How do you grip a surface where acidic side chains and exposed backbone sit right beside greasy patches? Polar groups need partners to replace the water they lose, while hydrocarbon needs a close fit. That is the problem our nanobody faces on its target, a winged helix-turn-helix domain-containing protein from an unclassified Micromonospora. Every structure and binding outcome here is computed, not measured.

Here is the target: MLSFGDVRLDETGRRAWIGNRLSAARLGWREFLVLRVLVQARGLPCTAERIWHAMPAAMRPPRTNQIGVIIHRLRARLGRELIVTGGGGWRVADAERPEPVRLSPPDAT

And here is the starting nanobody: QVQLVESGGGVVQAGGSLRLSCAASGSTSGILNVAWYRQAPGNVRRLVAAITVGSGEANYEDSVRGRFTISRDNAENTVSLQMNSLKPEDTAIYYCNVFYLNRATRRTRTSWGQGTQVTVSS

Here is the predicted structure of the unmutated complex.
């Protein structure tokens, strides 16, 4: 199970979870693979070229500039600002630190 | 920040129905998902149902699947939990939880409501 921040990936089902284990989004294969690259980068921005080259050859779009289209689709599925633009590319947003006042969350995400 | 108010709890006979509502206010445009949790006496708070804002996908714990329906009204910034075929085991305090992006910090965060009691008598 790959994760960064509050995003978790299920490779077998092409799903992403956001914040808890029931808040899932089912993704197309290209969308899932792009998100996996961003999660594996652990918050470092990834350029379109880096994402494209990290994808399996059979799953790449024809051109690197089409990675932006896939990012647009990801944002529609996951929430617009979960994927942050900057540094010539994109990254997954970090998780905020838990509050010091104790709440008992019922489940681990 | 996001503030949450739950309503709709009460006492009902086994086999009955209740509809819970969760109204969100404040900086609601960053909401990524909304979930219902419940806490039975002497137990930890447990996830019951969630809806993802982007995809609209609703998912449920096995024990409530087919009996509970989570739904979202975008226009009213509310999320509801329709609970049918209620059992005594469903007795708990039900909490609304929102997962959202804090735009000032560009980080994800959660917020909880105060809870609403559901009691199912046999």
């Amino acid at each position: 199970m790959l994760s960064f921040g509050d995003v978790r990936l299920d490779e077998t089902g092409r799903r992403a979870w956001i914040g808890n284990r029931l808040s899932a989004a089912r993704l197309g294969w290209r969308e899932f693979l792009v998100l996996r690259v961003l999660v594996q980068a652990r918050g470092l921005p990834c350029t379109a070229e880096r994402i494209w080259h990290a994808m399996p050859a059979a799953m790449r779009p024809p051109r690197t500039n089409q990675i932006g289209v896939i990012i647009h689709r990801l944002r529609a599925r996951l929430g617009r600002e979960l994927i942050v633009t900057g540094g010539g590319g994109w990254r997954v947003a970090d998780a905020e630190r838990p509050e010091p006042v104790r709440l008992s969350p019922p489940d681990a995400t | 920040q996001v503030q949450l108010v739950e309503s709709g709890g009460g006492v009902v006979q086994a086999g009955g129905s209740l509809r819970l509502s969760c109204a969100a206010s404040g900086s609601t445009s960053g909401i990524l998902n909304v979930a219902w949790y419940r806490q039975a006496p002497g137990n930890v708070r447990r996830l019951v149902a969630a809806i993802t804002v982007g995809s609209g996908e609703a998912n449920y714990e096995d024990s409530v699947r087919g009996r509970f329906t989570i739904s979202r009204d975008n226009a009213e910034n509310t999320v509801s939990l329709q609970m049918n075929s209620l059992k005594p085991e469903d007795t708990a305090i039900y909490y609304c939880n929102v997962f959202y992006l804090n735009r000032a910090t560009r980080r994800t965060r959660t917020s909880w409501g105060q809870g609403t009691q559901v009691t199912v008598s046999s």

Numbering runs sequentially along each chain, not by an antibody scheme. Each round edits the best design so far and is judged against it.

## Round 1: T108K

We begin in the binder's CDR3, where Thr108 hydrogen-bonds to target Asp6 and pairs backbone to backbone with Asp94 and Glu96. The T108K variant should bind far less tightly than the starting design. No reliable pose emerges. Lysine might seem suited to these acids, but it probably cannot reproduce threonine's short-range hydrogen bond.

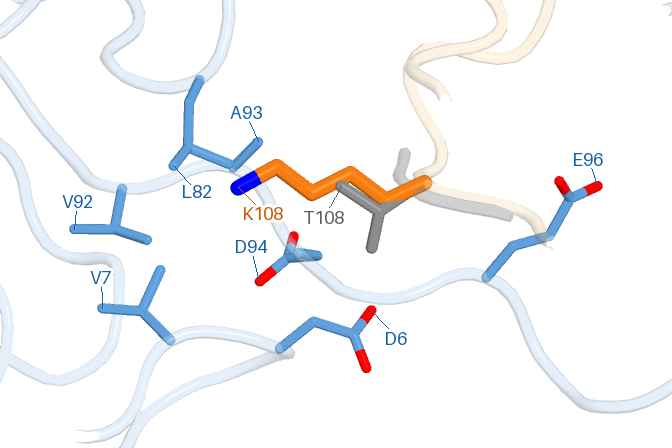
T108K overlaid on the earlier pose near target Asp6, Asp94 and Glu96, with the old side chain gray, the new orange and target residues blue. Throughout, dashed lines are the polar contacts of just the one model drawn; the text goes by what most predictions agree on, which may be fewer bonds.

## Round 2: T108F

Now the same threonine, with the same three partners, becomes phenylalanine. After T108F, the binder is predicted to bind more loosely. The ring lies against target Leu82 and Ala93, which apparently does not repay the lost hydrogen bonds.

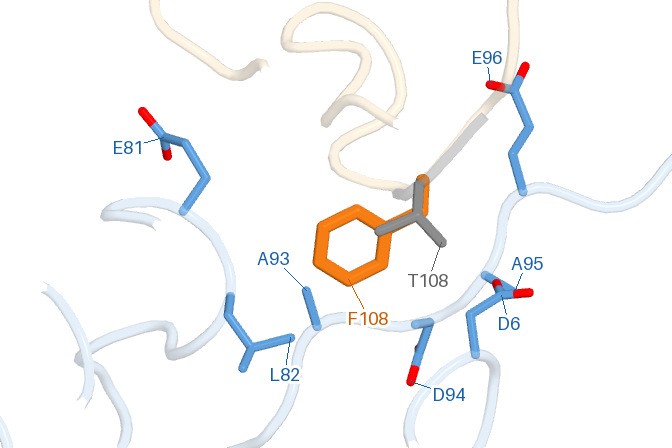
T108F beside target Asp6, Leu82 and Ala93.

## Round 3: N59K

In CDR2, Asn59 rests against target Leu22 and hydrogen-bonds to its backbone. For N59K, predicted affinity is far lower. The binder cannot be placed with confidence, and lysine is plausibly too long to keep that bond.

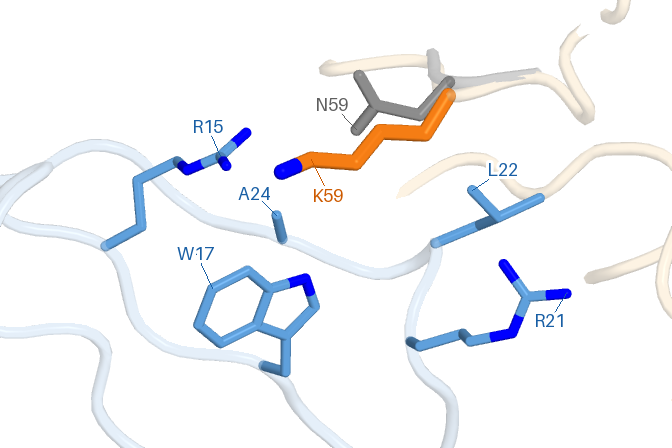
N59K overlaid on the earlier pose near target Arg21 and Leu22.

## Round 4: R106W

Arg106 in CDR3 only grazes target Glu81, Val84, Ala93 and Asp94. The R106W variant should bind more tightly, so we carry it forward. Tryptophan settles against target Val84, while binder Leu32 gains contact with target Leu82, and binder Thr105 with target Glu96. A broad ring probably covers valine's hydrocarbon better than a flexible, charged chain does.

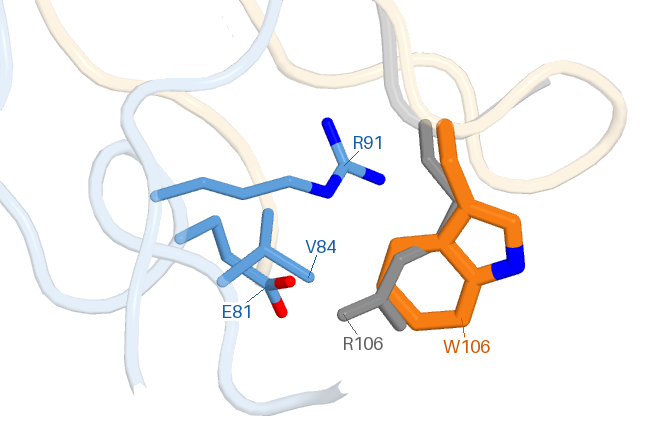
R106W with target Glu81, Val84 and Arg91.

## Round 5: T108Q

Binder Thr108, still bonded to target Asp6, Asp94 and Glu96, next becomes glutamine. After T108Q, modelled binding is much looser, with no dependable pose. All three replacements are larger than threonine, which suggests that polarity must come in a compact package here.

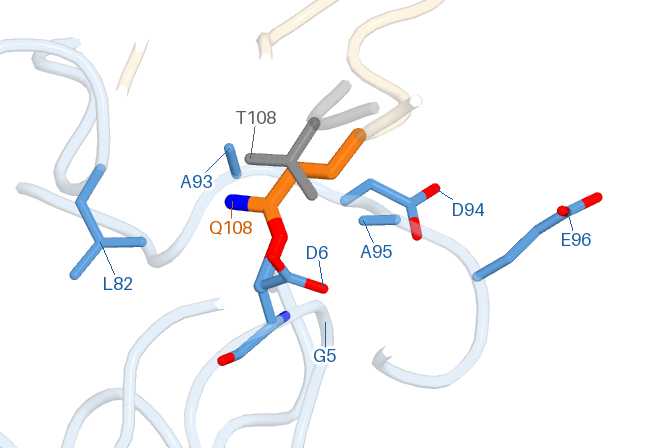
T108Q among target Asp6, Asp94 and Glu96.

## Round 6: G30K

Gly30 in CDR1 hardly reaches target Glu81. With G30K, computed affinity is lower. Lysine lies against Glu81 without forming a salt bridge, and binder Thr105 loses contact with target Glu96. Perhaps the loop depends on glycine's flexibility.

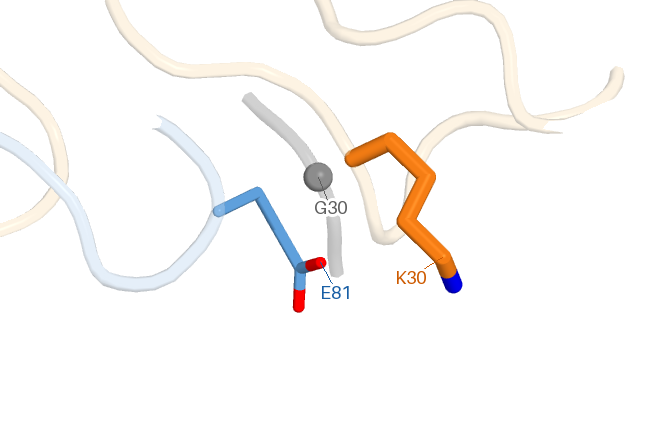
G30K next to target Glu81.

## Round 7: W106P

We return to binder Trp106, which covers target Val84. The W106P variant should bind far less tightly. Proline only brushes target Arg91, Ala93 and Asp94, and binder Asn102 and Thr105 both let go of target Glu96. Removing the aromatic surface while constraining the backbone probably unsettles CDR3.

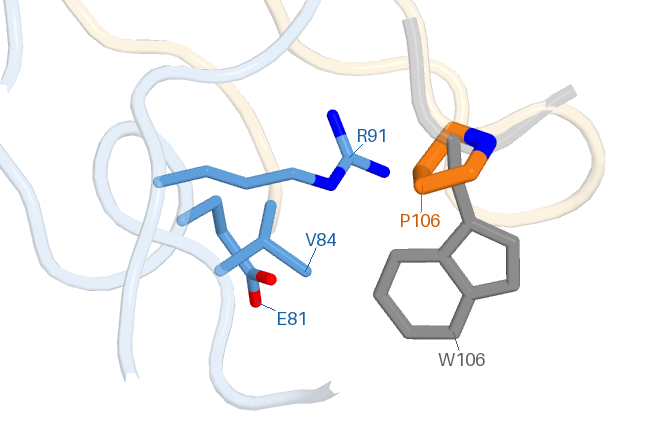
W106P with target Glu81, Val84 and Arg91.

## Round 8: R109Q

Arg109 in CDR3 lies along target Glu96 and forms a salt bridge with it. After R109Q, the binder is expected to hold on more loosely. Glutamine keeps the packing but loses the bridge, and binder Asn102 and Thr105 lose their contacts with that glutamate. The charge pair may steady this whole cluster.

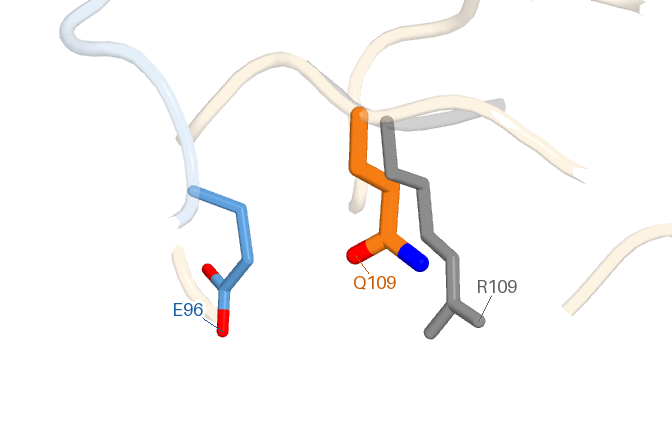
R109Q beside target Glu96.

## Round 9: N59V

Valine now replaces binder Asn59, the backbone partner of target Leu22. For N59V, expected affinity is far lower, and no trustworthy pose appears. Valine's side chain cannot hydrogen-bond. Taken with lysine, this suggests that the position needs a polar group at asparagine's reach.

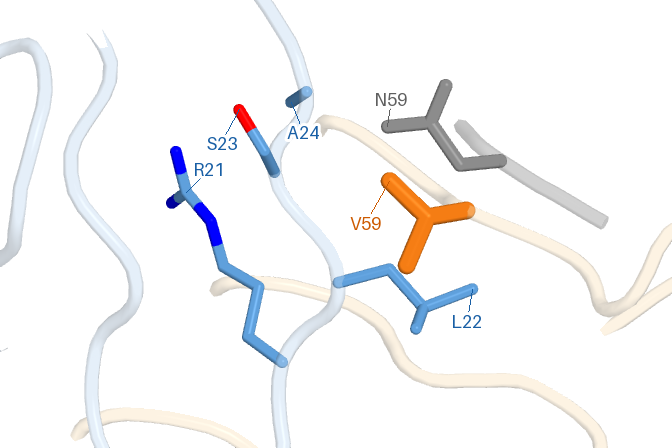
N59V near target Arg21, Leu22 and Ser23.

## Round 10: A50M

Ala50 in CDR2 also sits against target Leu22. The A50M variant should bind much more weakly than the best design so far. Its pose is uncertain, but a reasonable inference is that methionine overfills a space suited to a methyl group.

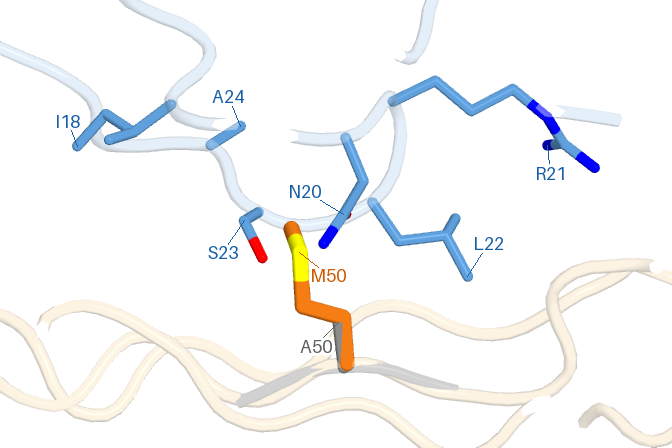
A50M overlaid on the earlier pose near target Leu22 and Ser23.

## Round 11: N33G

Asn33 in CDR1 hydrogen-bonds to the target's Ile18 backbone and to Ser23, which it also leans on. After N33G, predicted binding is far looser. No convincing pose is found, presumably because glycine has no side chain to tie those two points together.

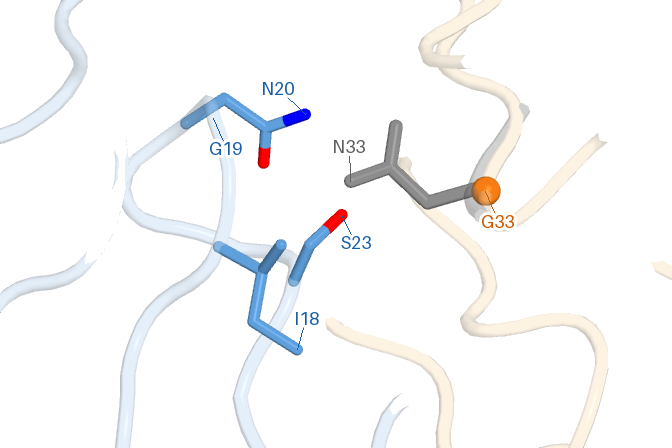
N33G overlaid on the earlier pose near target Ile18 and Ser23.

## Round 12: L32I

Next door, binder Leu32 touches target Gly79 and Leu82. For L32I, predicted affinity is far higher, and the edit joins R106W in the best design so far. Isoleucine keeps Leu82 and trades Gly79 for Glu81, while binder Leu47 gains contact with target Arg21. Moving the branch closer to the backbone may improve the fit without adding bulk.

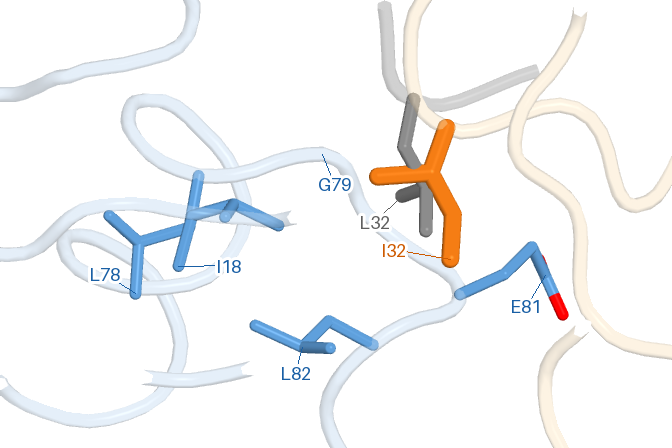
L32I with target Gly79, Glu81 and Leu82.

## Round 13: T110D

Thr110 in CDR3 has no lasting contact with the target. The T110D variant should bind far less tightly. Aspartate finds no partner either, but the pose shifts: binder Asn33 loses target Ile18 and Ser23, while binder Thr52 hydrogen-bonds to target Arg21. The effect appears indirect, and the contacts do not reveal its cause.

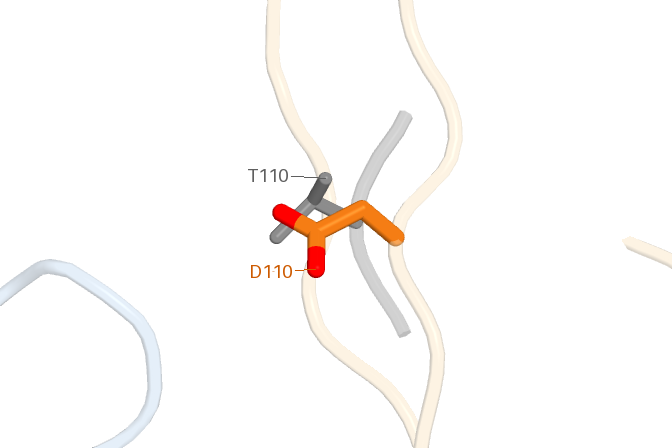
T110D, with no target residue close enough to draw.

## Round 14: A35F

Ala35 in CDR1 just skims target Asn20. After A35F, the binder is expected to bind much more loosely. Phenylalanine meets target Asn20 and Arg21 in a shifted pose. Despite other new contacts, binder Ile32 leaves target Leu82, and binder Asn33 loses both hydrogen bonds. The ring seems to lever the binder out of position.

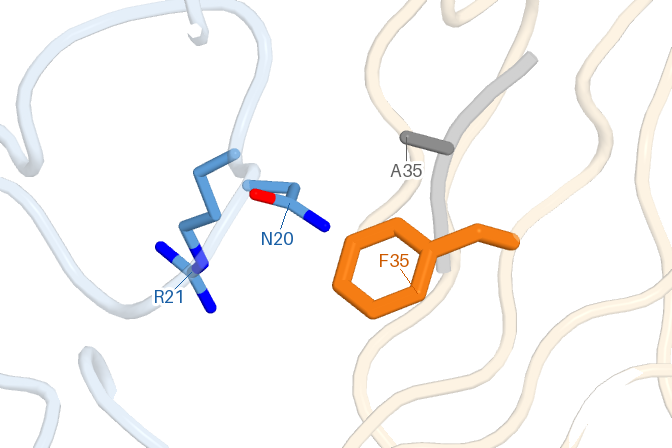
A35F beside target Asn20 and Arg21.

## Round 15: L101F

Leu101 in CDR3 rests on target Glu81. With L101F, modelled affinity is far lower. The ring also reaches target Val84 and Ala93, but binder Ile32 loses target Glu81, and the salt bridge from binder Glu57 to target Arg77 breaks. Extra bulk here may spoil the fit elsewhere.

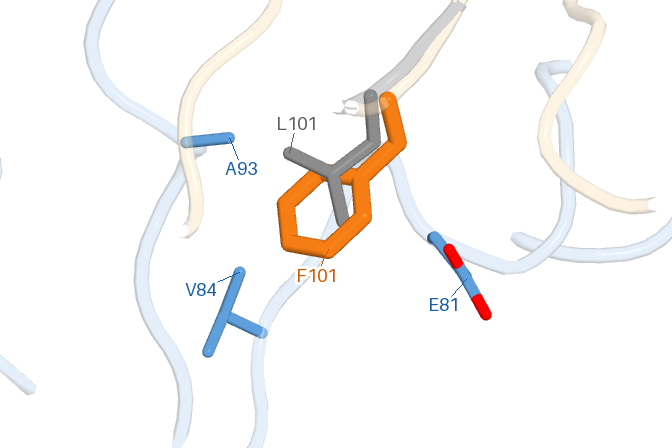
L101F with target Glu81, Val84 and Ala93.

## Round 16: R103N

Arg103 in CDR3 forms a salt bridge with target Glu81. The R103N variant should bind much less tightly. Shorter, neutral asparagine makes no stable contact. Binder Asn33 leaves target Ile18 and Ser23 for Asn20, which binder Ala35 and Tyr37 also engage. The bridge probably helps keep the interface aligned.

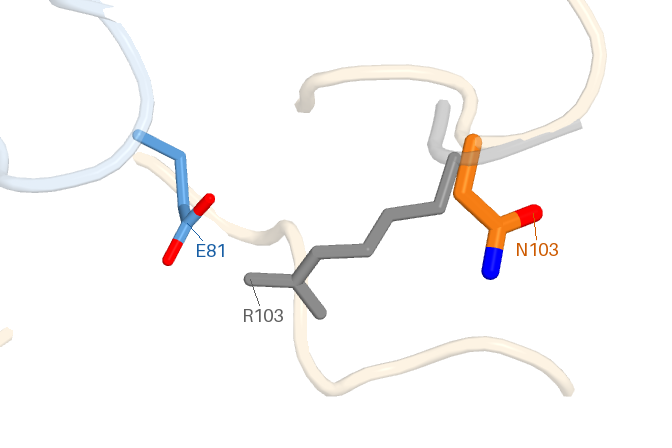
R103N near target Glu81.

## Round 17: I32F

Binder Ile32 nestles against target Glu81 and Leu82. After I32F, computed binding is far weaker. Phenylalanine keeps Leu82 but exchanges Glu81 for Ile18, and binder Asn33 no longer rests against target Ser23. All three residues seen here are hydrophobic, so shape probably separates them.

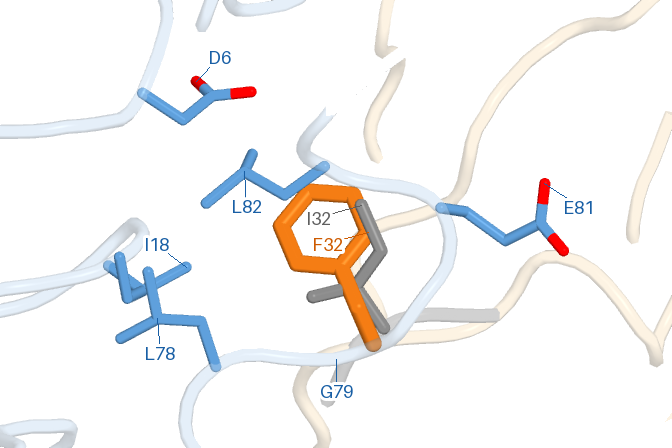
I32F among target Ile18, Glu81 and Leu82.

## What this target wants

The overall best design is R106W+L32I, with a confidently modelled interface and far tighter predicted binding than the start.

Here is its sequence: QVQLVESGGGVVQAGGSLRLSCAASGSTSGIINVAWYRQAPGNVRRLVAAITVGSGEANYEDSVRGRFTISRDNAENTVSLQMNSLKPEDTAIYYCNVFYLNRATWRTRTSWGQGTQVTVSS

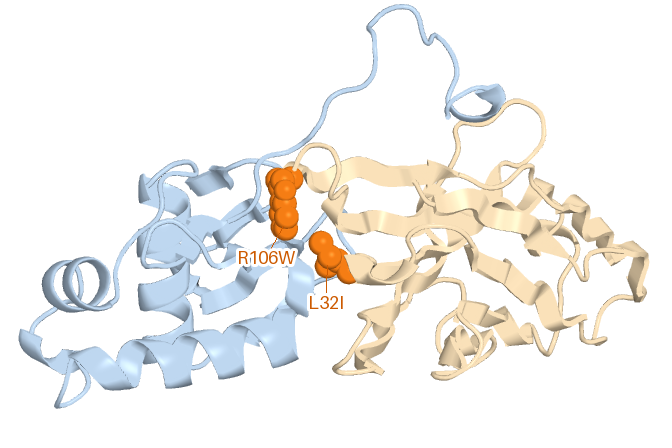
The final complex, with the target pale blue, the binder pale orange and the R106W+L32I side chains as orange spheres.

The predictions favor compact polar residues where the binder meets target backbone: Asn33 for target Ile18 and Ser23, Asn59 for target Leu22, and Thr108 for target Asp6, Asp94 and Glu96. They also favor arginines at binder positions 103 and 109, paired with target Glu81 and Glu96.

For packing, they prefer isoleucine at binder position 32, against target Glu81 and Leu82, and tryptophan at 106, over target Val84. Elsewhere on the binder, they favor keeping Gly30, Ala35, Ala50, Leu101 and Thr110.

They argue against phenylalanine at 32, 35, 101 or 108, methionine at 50, proline at 106, aspartate at 110, and lysine added merely because an acid is nearby. In these models, a new contact tends to help only when the existing hydrogen bonds and salt bridges at those key positions survive.